A cysteine on a strand of the bacterial protein TdcF marked this binding site, with a helix beside it and two lysines just beyond the strand's end. Variants of a nanobody were ranked against this target. All structures and outcomes described here were predicted by computer, and none was tested experimentally.

Target sequence: MGEKLDITEQTKKCFAHLQNVMDETELTFDDLVKVNVYLTSMQHFKAMNAVYEQAFAAPYPARTCVAVLELPLDADVEIECIAKKS

Starting nanobody: EVQLVESGGGLVQPGGSLRLSCAASGFTFSDYYIGWFRQAPGQEREFVALIDEDGDLTDYSDSAKGRFTISRDNAKNTVYLQMNSLKPEDTGVYFCAASKYLTVTPRGIELDYWGQGTQVTVSS

Numbering ran sequentially along each chain rather than by an antibody scheme, and all mutations were in the binder. At the start, Leu102 and Val104 of its CDR3 loop made backbone hydrogen bonds to target Ala83 and Cys81, respectively. In CDR2, Glu53 and Asp59 formed salt bridges with target Lys84 and Lys85.

## Round 1

The predicted annotation for glutamate 53 to lysine, valine 104 to leucine and isoleucine 109 to tyrosine was strongly affinity-reducing. Glu53 had paired with target Lys84, so lysine plausibly turned attraction into repulsion. Val104 and Ile109, which had rested on target Val21, both grew. The variant could not be placed reliably, leaving the cause uncertain.

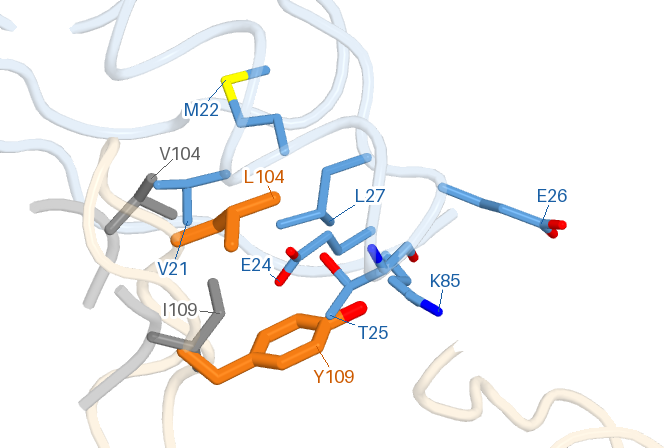
Valine 104 to leucine and isoleucine 109 to tyrosine are overlaid on the earlier pose near target Val21 and Met22, with old side chains gray, new ones orange and target residues blue. Here and below, any dashes link polar atoms that lie close in one sampled model; the description keeps to bonds found in a majority of the models.

## Round 2

Leucine 50 to arginine, leucine 57 to phenylalanine and aspartate 59 to glutamine, all in CDR2, were predicted to weaken binding. Leu50 had grazed target Thr25, while Leu57 and Asp59 had met target Lys85. No dependable pose emerged, but removing an acid and adding a positive charge may have suited that lysine poorly.

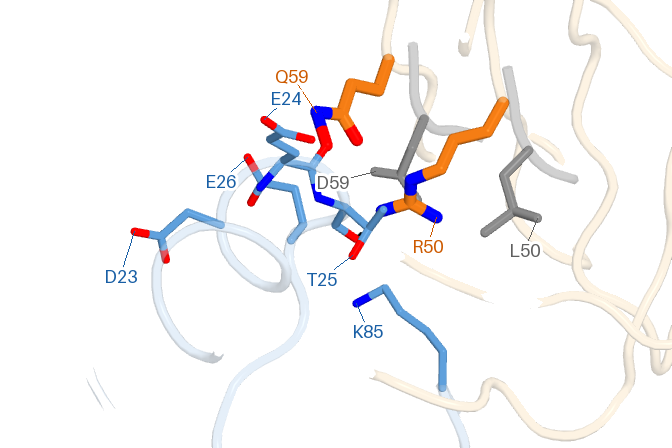
Aspartate 59 to glutamine and leucine 50 to arginine, near target Thr25, Glu26 and Lys85.

## Round 3

Owing to lysine 100 to glutamate and valine 104 to methionine, the modelled complex weakened. Lys100 had only brushed target Lys84, whereas Val104 had nestled among target Val21, Met22 and Cys81. Long, flexible methionine may have fitted less neatly than compact valine, though the new contacts were unresolved.

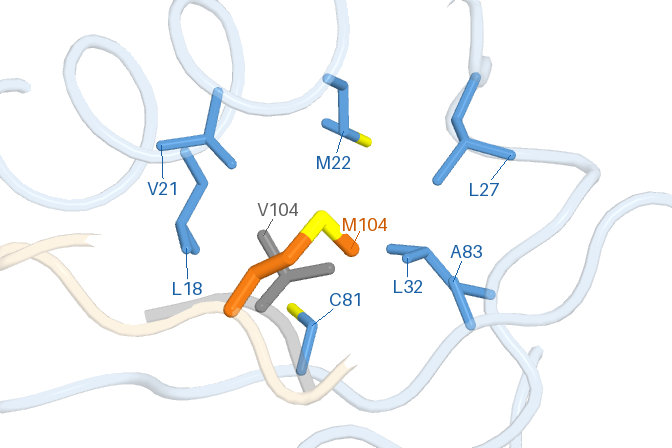
Valine 104 to methionine, near target Val21, Met22 and Cys81.

## Round 4

With tyrosine 101 to leucine and isoleucine 109 to tyrosine introduced, binding was expected to weaken greatly. Tyr101 had lain against target Ile82 and Lys84, and leucine lacks its broad ring. Extra bulk beside target Val21 was another possible cause, as the variant had no settled pose.

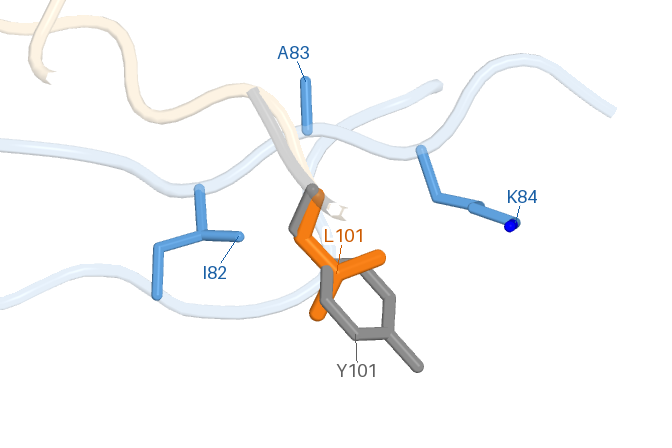
Tyrosine 101 to leucine, near target Ile82 and Lys84.

## Round 5

The variant with aspartate 54 to serine and isoleucine 109 to leucine was set against the working design, and its predicted binding was superior. Position 54 made no lasting contact in either form, and Leu109 only skimmed target Val21 and Thr25.

Elsewhere, binder Pro106 gained packing against target Leu18, while Leu57 eased off target Lys85 and Val104 lost its packing with target Cys81. The differently branched leucine may have let CDR3 settle against the helix, but neither mutation was tested alone. Both entered the working design.

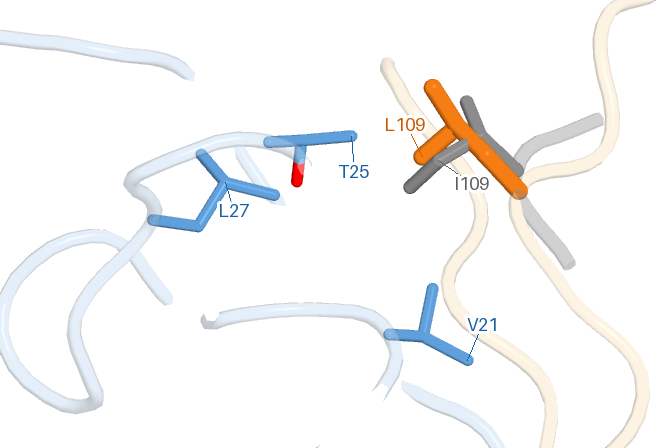
Isoleucine 109 to leucine, near target Val21 and Thr25.

## Round 6

For threonine 105 to isoleucine and proline 106 to valine, the computed annotation was strongly affinity-reducing. Thr105 had made only glancing contacts, but Pro106 had sat against target His17 and Leu18. Losing the proline ring may have altered both loop shape and packing, although no reliable structure showed this.

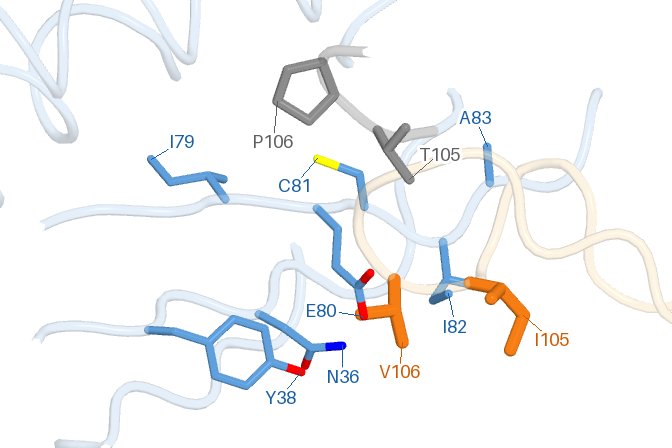
Proline 106 to valine and threonine 105 to isoleucine, overlaid on the earlier pose with target Ile79, Glu80 and Cys81.

## Round 7

Serine 54 back to aspartate, leucine 102 to isoleucine and proline 106 to serine were predicted to weaken binding sharply. Leu102 had contacted target Leu27 and Ala83, and isoleucine moved its branch nearer the backbone. Polar serine offered target Leu18 less hydrophobic surface than proline had. Without a trustworthy pose, these remained possible causes only.

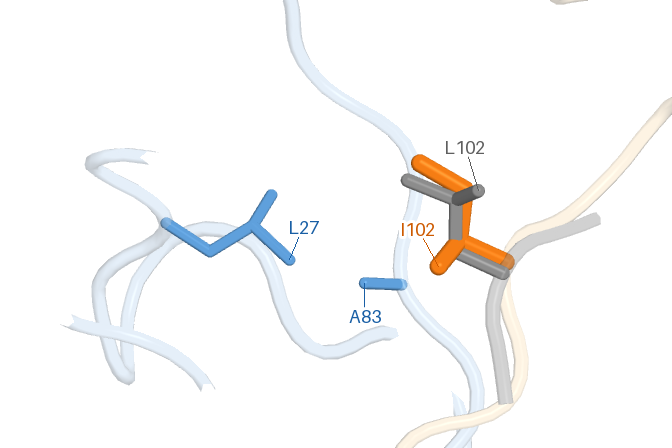
Leucine 102 to isoleucine, near target Leu27 and Ala83.

## Round 8

Owing to tyrosine 33 to glutamate and glycine 108 to tryptophan, the predicted complex became far weaker. Tyr33 in CDR1 had hydrogen-bonded to the backbone of target Lys85, and Gly108 had just reached target Val21. Either losing that bond or adding a large ring could have explained why the binder found no clear position.

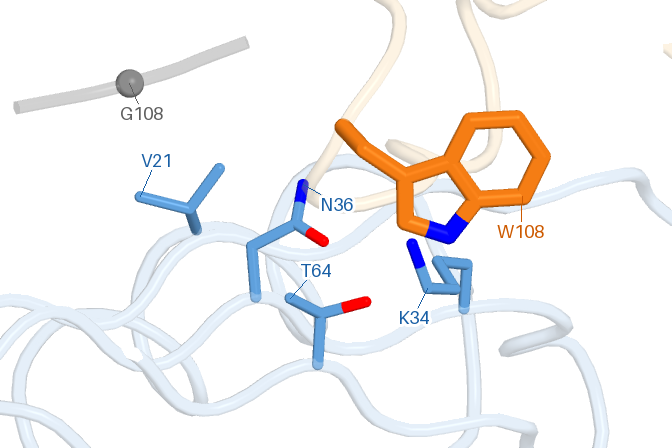
Glycine 108 to tryptophan, overlaid on the earlier pose with target Val21, Lys34 and Asn36.

## Round 9

Once threonine 58 to isoleucine, leucine 102 to isoleucine and valine 104 to leucine were introduced, binding was expected to fall steeply. Thr58 had no stable target contact, but the other two residues had held the target strand at Ala83 and Cys81. Reshaping both may have disturbed that pairing, though the resulting geometry was uncertain.

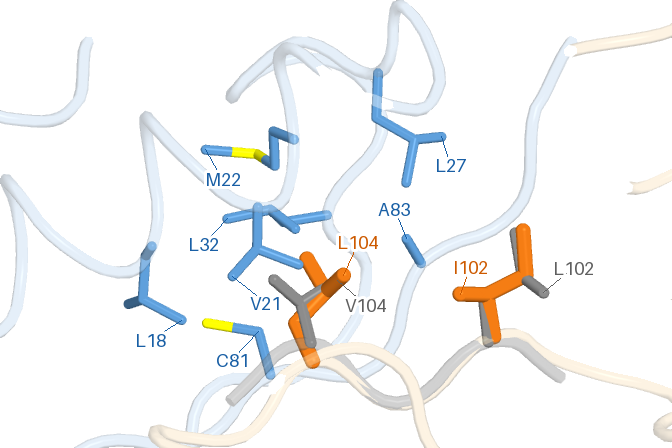
Valine 104 to leucine and leucine 102 to isoleucine, near target Leu27, Cys81 and Ala83.

## Round 10

The variant with glutamate 53 to tryptophan and valine 104 to leucine was far inferior to the working design in predicted binding. It yielded no credible pose, but uncharged tryptophan could not have kept the salt bridge to target Lys84. As in round 1, the loss of Glu53 could not be separated from the change at position 104.

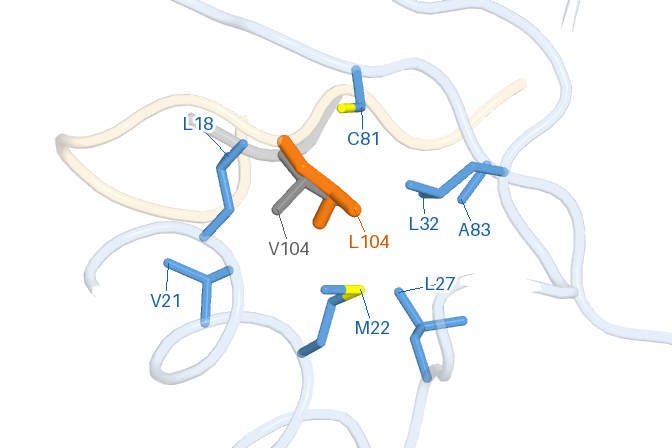
Valine 104 to leucine, near target Leu18, Val21 and Met22.

## Round 11

The predicted annotation for valine 104 to leucine and glutamate 110 to tyrosine was affinity-reducing. Leu104 kept the backbone bond to target Cys81 and the contact with Met22, but traded target Leu18 and Val21 for packing against Leu27 and Cys81. Binder Pro106 also lost target Leu18, while position 110 stayed out of steady contact. Leucine thus fitted, perhaps at some cost to contact with the helix.

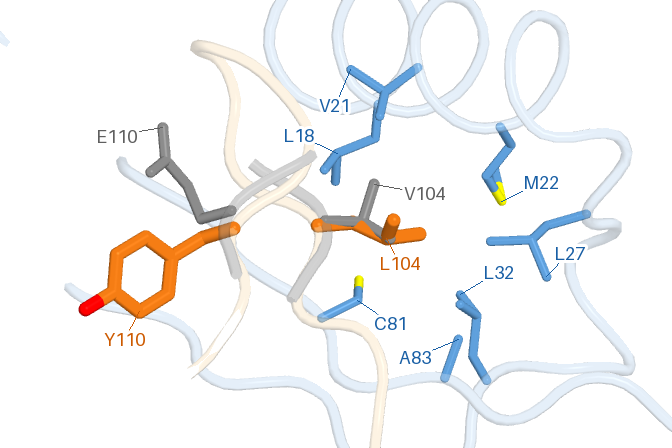
Valine 104 to leucine and glutamate 110 to tyrosine, with target Met22, Leu27 and Cys81.

## Round 12

Leucine 57 to phenylalanine, aspartate 59 to arginine and threonine 105 to isoleucine were predicted to weaken binding. Phe57 leaned on target Glu26, Arg59 hydrogen-bonded to the backbone of target Glu24, and Ile105 remained peripheral. Arginine removed the like-charge pairing with target Glu26 but gave up the salt bridge to Lys85, and binder Pro106 again lost target Leu18. These losses apparently outweighed the new contacts.

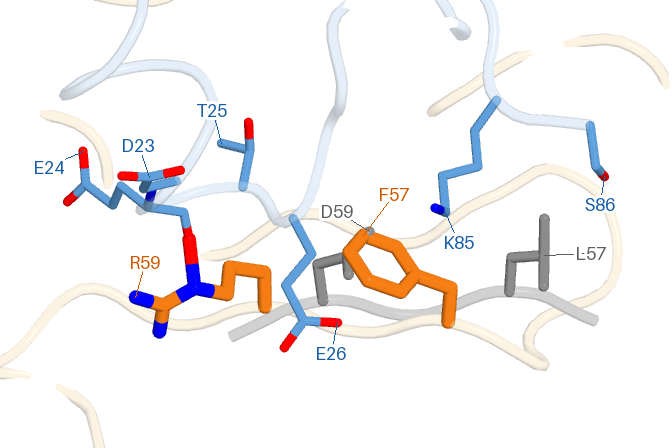
Aspartate 59 to arginine and leucine 57 to phenylalanine, near target Glu24, Glu26 and Lys85.

## Round 13

Owing to leucine 57 to aspartate, threonine 103 to isoleucine and glycine 108 to glutamine, the modelled complex strengthened. Where Leu57 had scarcely reached target Lys85, Asp57 formed a salt bridge, giving that lysine a second acidic partner alongside binder Asp59.

Ile103 brushed only target Cys81, whereas threonine had also brushed Glu80 and Ile82, and position 108 stayed in light contact with target Val21. The salt bridge was the likeliest explanation, though no variant isolated it. All three mutations joined the working design.

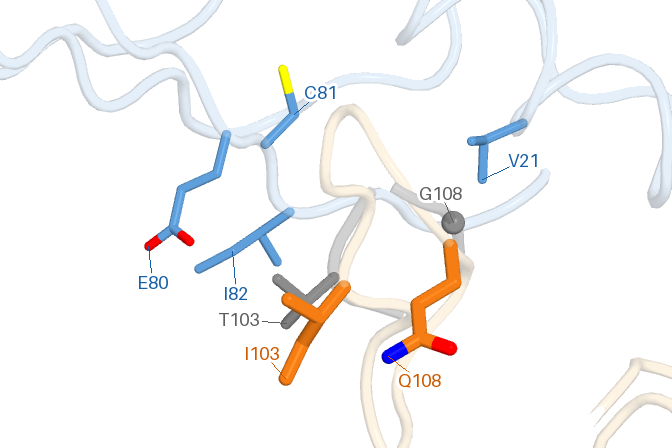
Threonine 103 to isoleucine and glycine 108 to glutamine, near target Val21 and Cys81.

## Round 14

With tyrosine 33 to glutamate, proline 106 to tyrosine and leucine 109 to tyrosine introduced, binding was expected to weaken greatly. Tyr33 had engaged target Lys84 and Lys85, and Pro106 had tucked against target His17, Leu18 and Ile79. Two new aromatic rings may have crowded the helix, but the variant's placement was too uncertain to tell.

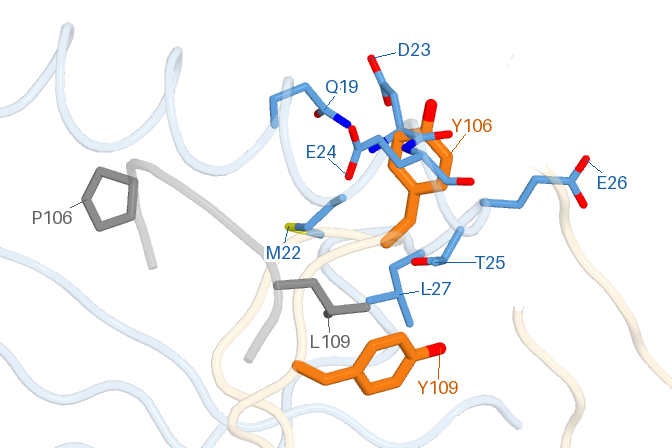
Proline 106 to tyrosine and leucine 109 to tyrosine, overlaid on the earlier pose with target Met22 and Thr25.

## Round 15

The variant with valine 104 to leucine, proline 106 to threonine and glutamine 108 to glycine was compared with the working design, and its predicted binding was about the same. Leu104 kept valine's contacts and added target Leu27. Thr106 met target Cys14 and His17, giving up Leu18 and Ile79, while Gly108 still grazed target Val21. Neither Val104 nor Pro106 therefore seemed indispensable, but the mutations were not carried forward.

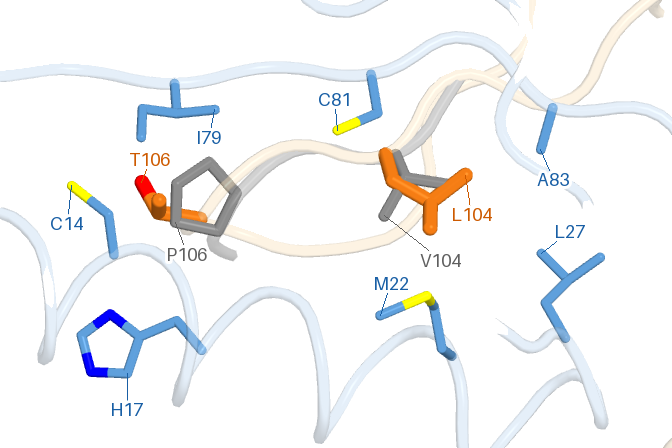
Valine 104 to leucine and proline 106 to threonine, near target Cys14, His17 and Leu27.

## Round 16

For tyrosine 101 to tryptophan, proline 106 to tyrosine and leucine 109 to valine, the computed annotation was strongly affinity-reducing. Tyr101 and Pro106 had already been packed against the target, so larger rings may have lacked room. Leu109 had contributed little direct contact. No firm pose was available to check this reading.

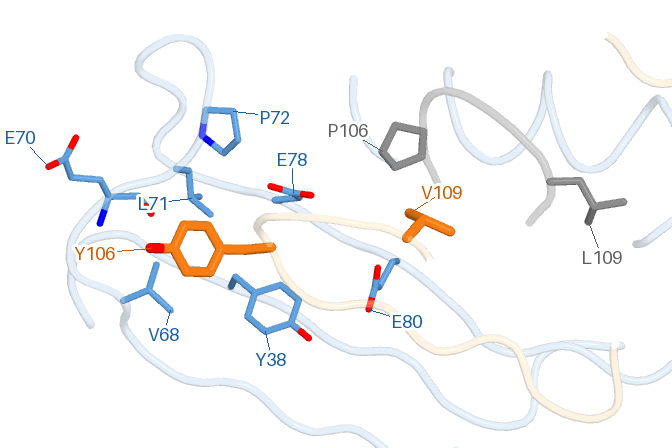
Proline 106 to tyrosine and leucine 109 to valine, overlaid on the earlier pose with target Tyr38, Glu78 and Glu80.

## Round 17

Leucine 102 to isoleucine, valine 104 to leucine and glutamine 108 to glycine were predicted to weaken binding. Both backbone bonds to the strand survived, and Ile102 kept leucine's partners. However, Leu104 shifted from target Val21 toward Leu27 and Cys81, and Pro106 lost target Leu18 while gaining a hydrogen bond to His17 and contact with Glu78. As in round 11, poorer hydrophobic contact with the helix was a plausible cause.

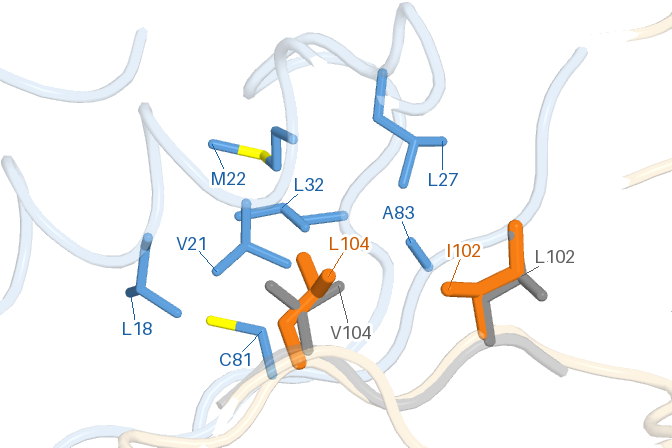
Valine 104 to leucine and leucine 102 to isoleucine, near target Val21, Leu27 and Ala83.

## Round 18

Owing to tyrosine 33 to glutamate and leucine 50 to aspartate, the predicted complex weakened severely. Tyr33 had covered target Lys84, and Leu50 had rested on target Thr25. The new contacts could not be defined, but acids apparently made poor substitutes for this packing, even near two lysines.

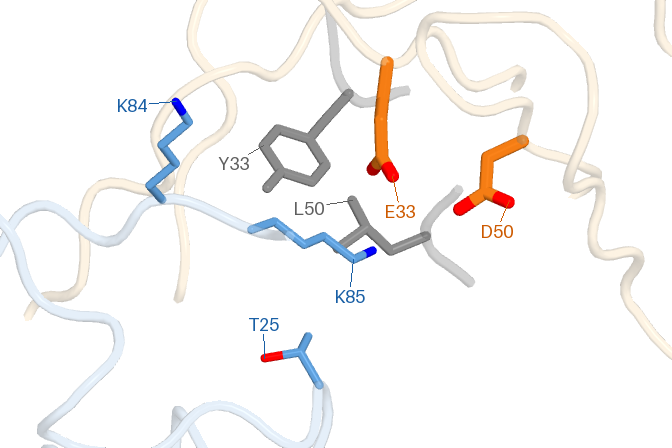
Tyrosine 33 to glutamate and leucine 50 to aspartate, near target Thr25, Lys84 and Lys85.

## Round 19

When serine 30 to aspartate, tyrosine 33 to leucine and valine 104 to phenylalanine were introduced, binding was expected to weaken. Position 30 made no stable contact, and Phe104 reached further, adding packing with target Thr25, Leu27 and Cys81. Yet Leu33 lacked tyrosine's hydrogen bond to target Lys85, Glu53 lost its salt bridge to target Lys84, and Phe47 and Leu102 left target Thr25 and Leu27, respectively. The added packing seemingly did not repay those losses.

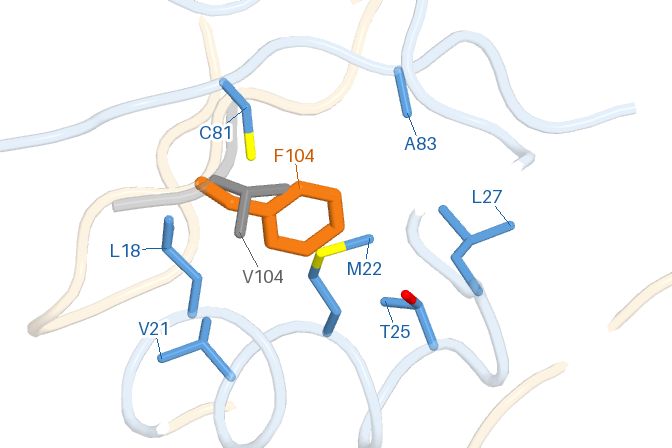
Valine 104 to phenylalanine, near target Val21, Met22, Thr25 and Leu27.

## What the predictions favored

The working design from round 13 ranked best overall, far above the start, with a moderately confident predicted interface. It carried aspartate 54 to serine, leucine 57 to aspartate, threonine 103 to isoleucine, glycine 108 to glutamine and isoleucine 109 to leucine.

Final nanobody: EVQLVESGGGLVQPGGSLRLSCAASGFTFSDYYIGWFRQAPGQEREFVALIDESGDDTDYSDSAKGRFTISRDNAKNTVYLQMNSLKPEDTGVYFCAASKYLIVTPRQLELDYWGQGTQVTVSS

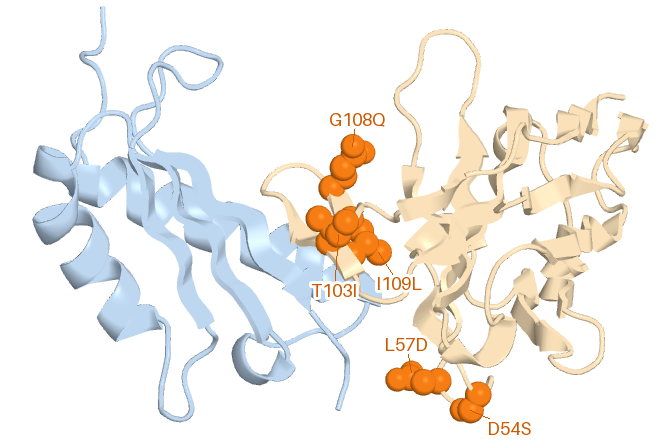
The final complex, with the target pale blue, the binder pale orange and side chains differing from the start as orange spheres.

The predictions favored a CDR3 that paired its backbone with target Cys81 and Ala83 and laid modestly sized hydrophobic side chains against the neighboring surface. Leu102 met target Leu27, Val104 met target Val21 and Met22, and Pro106 met target His17, Leu18 and Ile79. Binder Phe47 and Leu50 covered target Thr25. Around target Lys84 and Lys85, the preferred binder combined acids at positions 53, 57 and 59 with tyrosines at 33 and 101.

Because mutations always came in groups, preferences at single positions remained inferences. Leucine at 104 with threonine at 106 was tolerated in one combination. The changes to avoid, on these predictions, were removing the acids at 53 or 59, replacing either tyrosine, putting isoleucine at 102, and adding large aromatic rings at 104, 106, 108 or 109.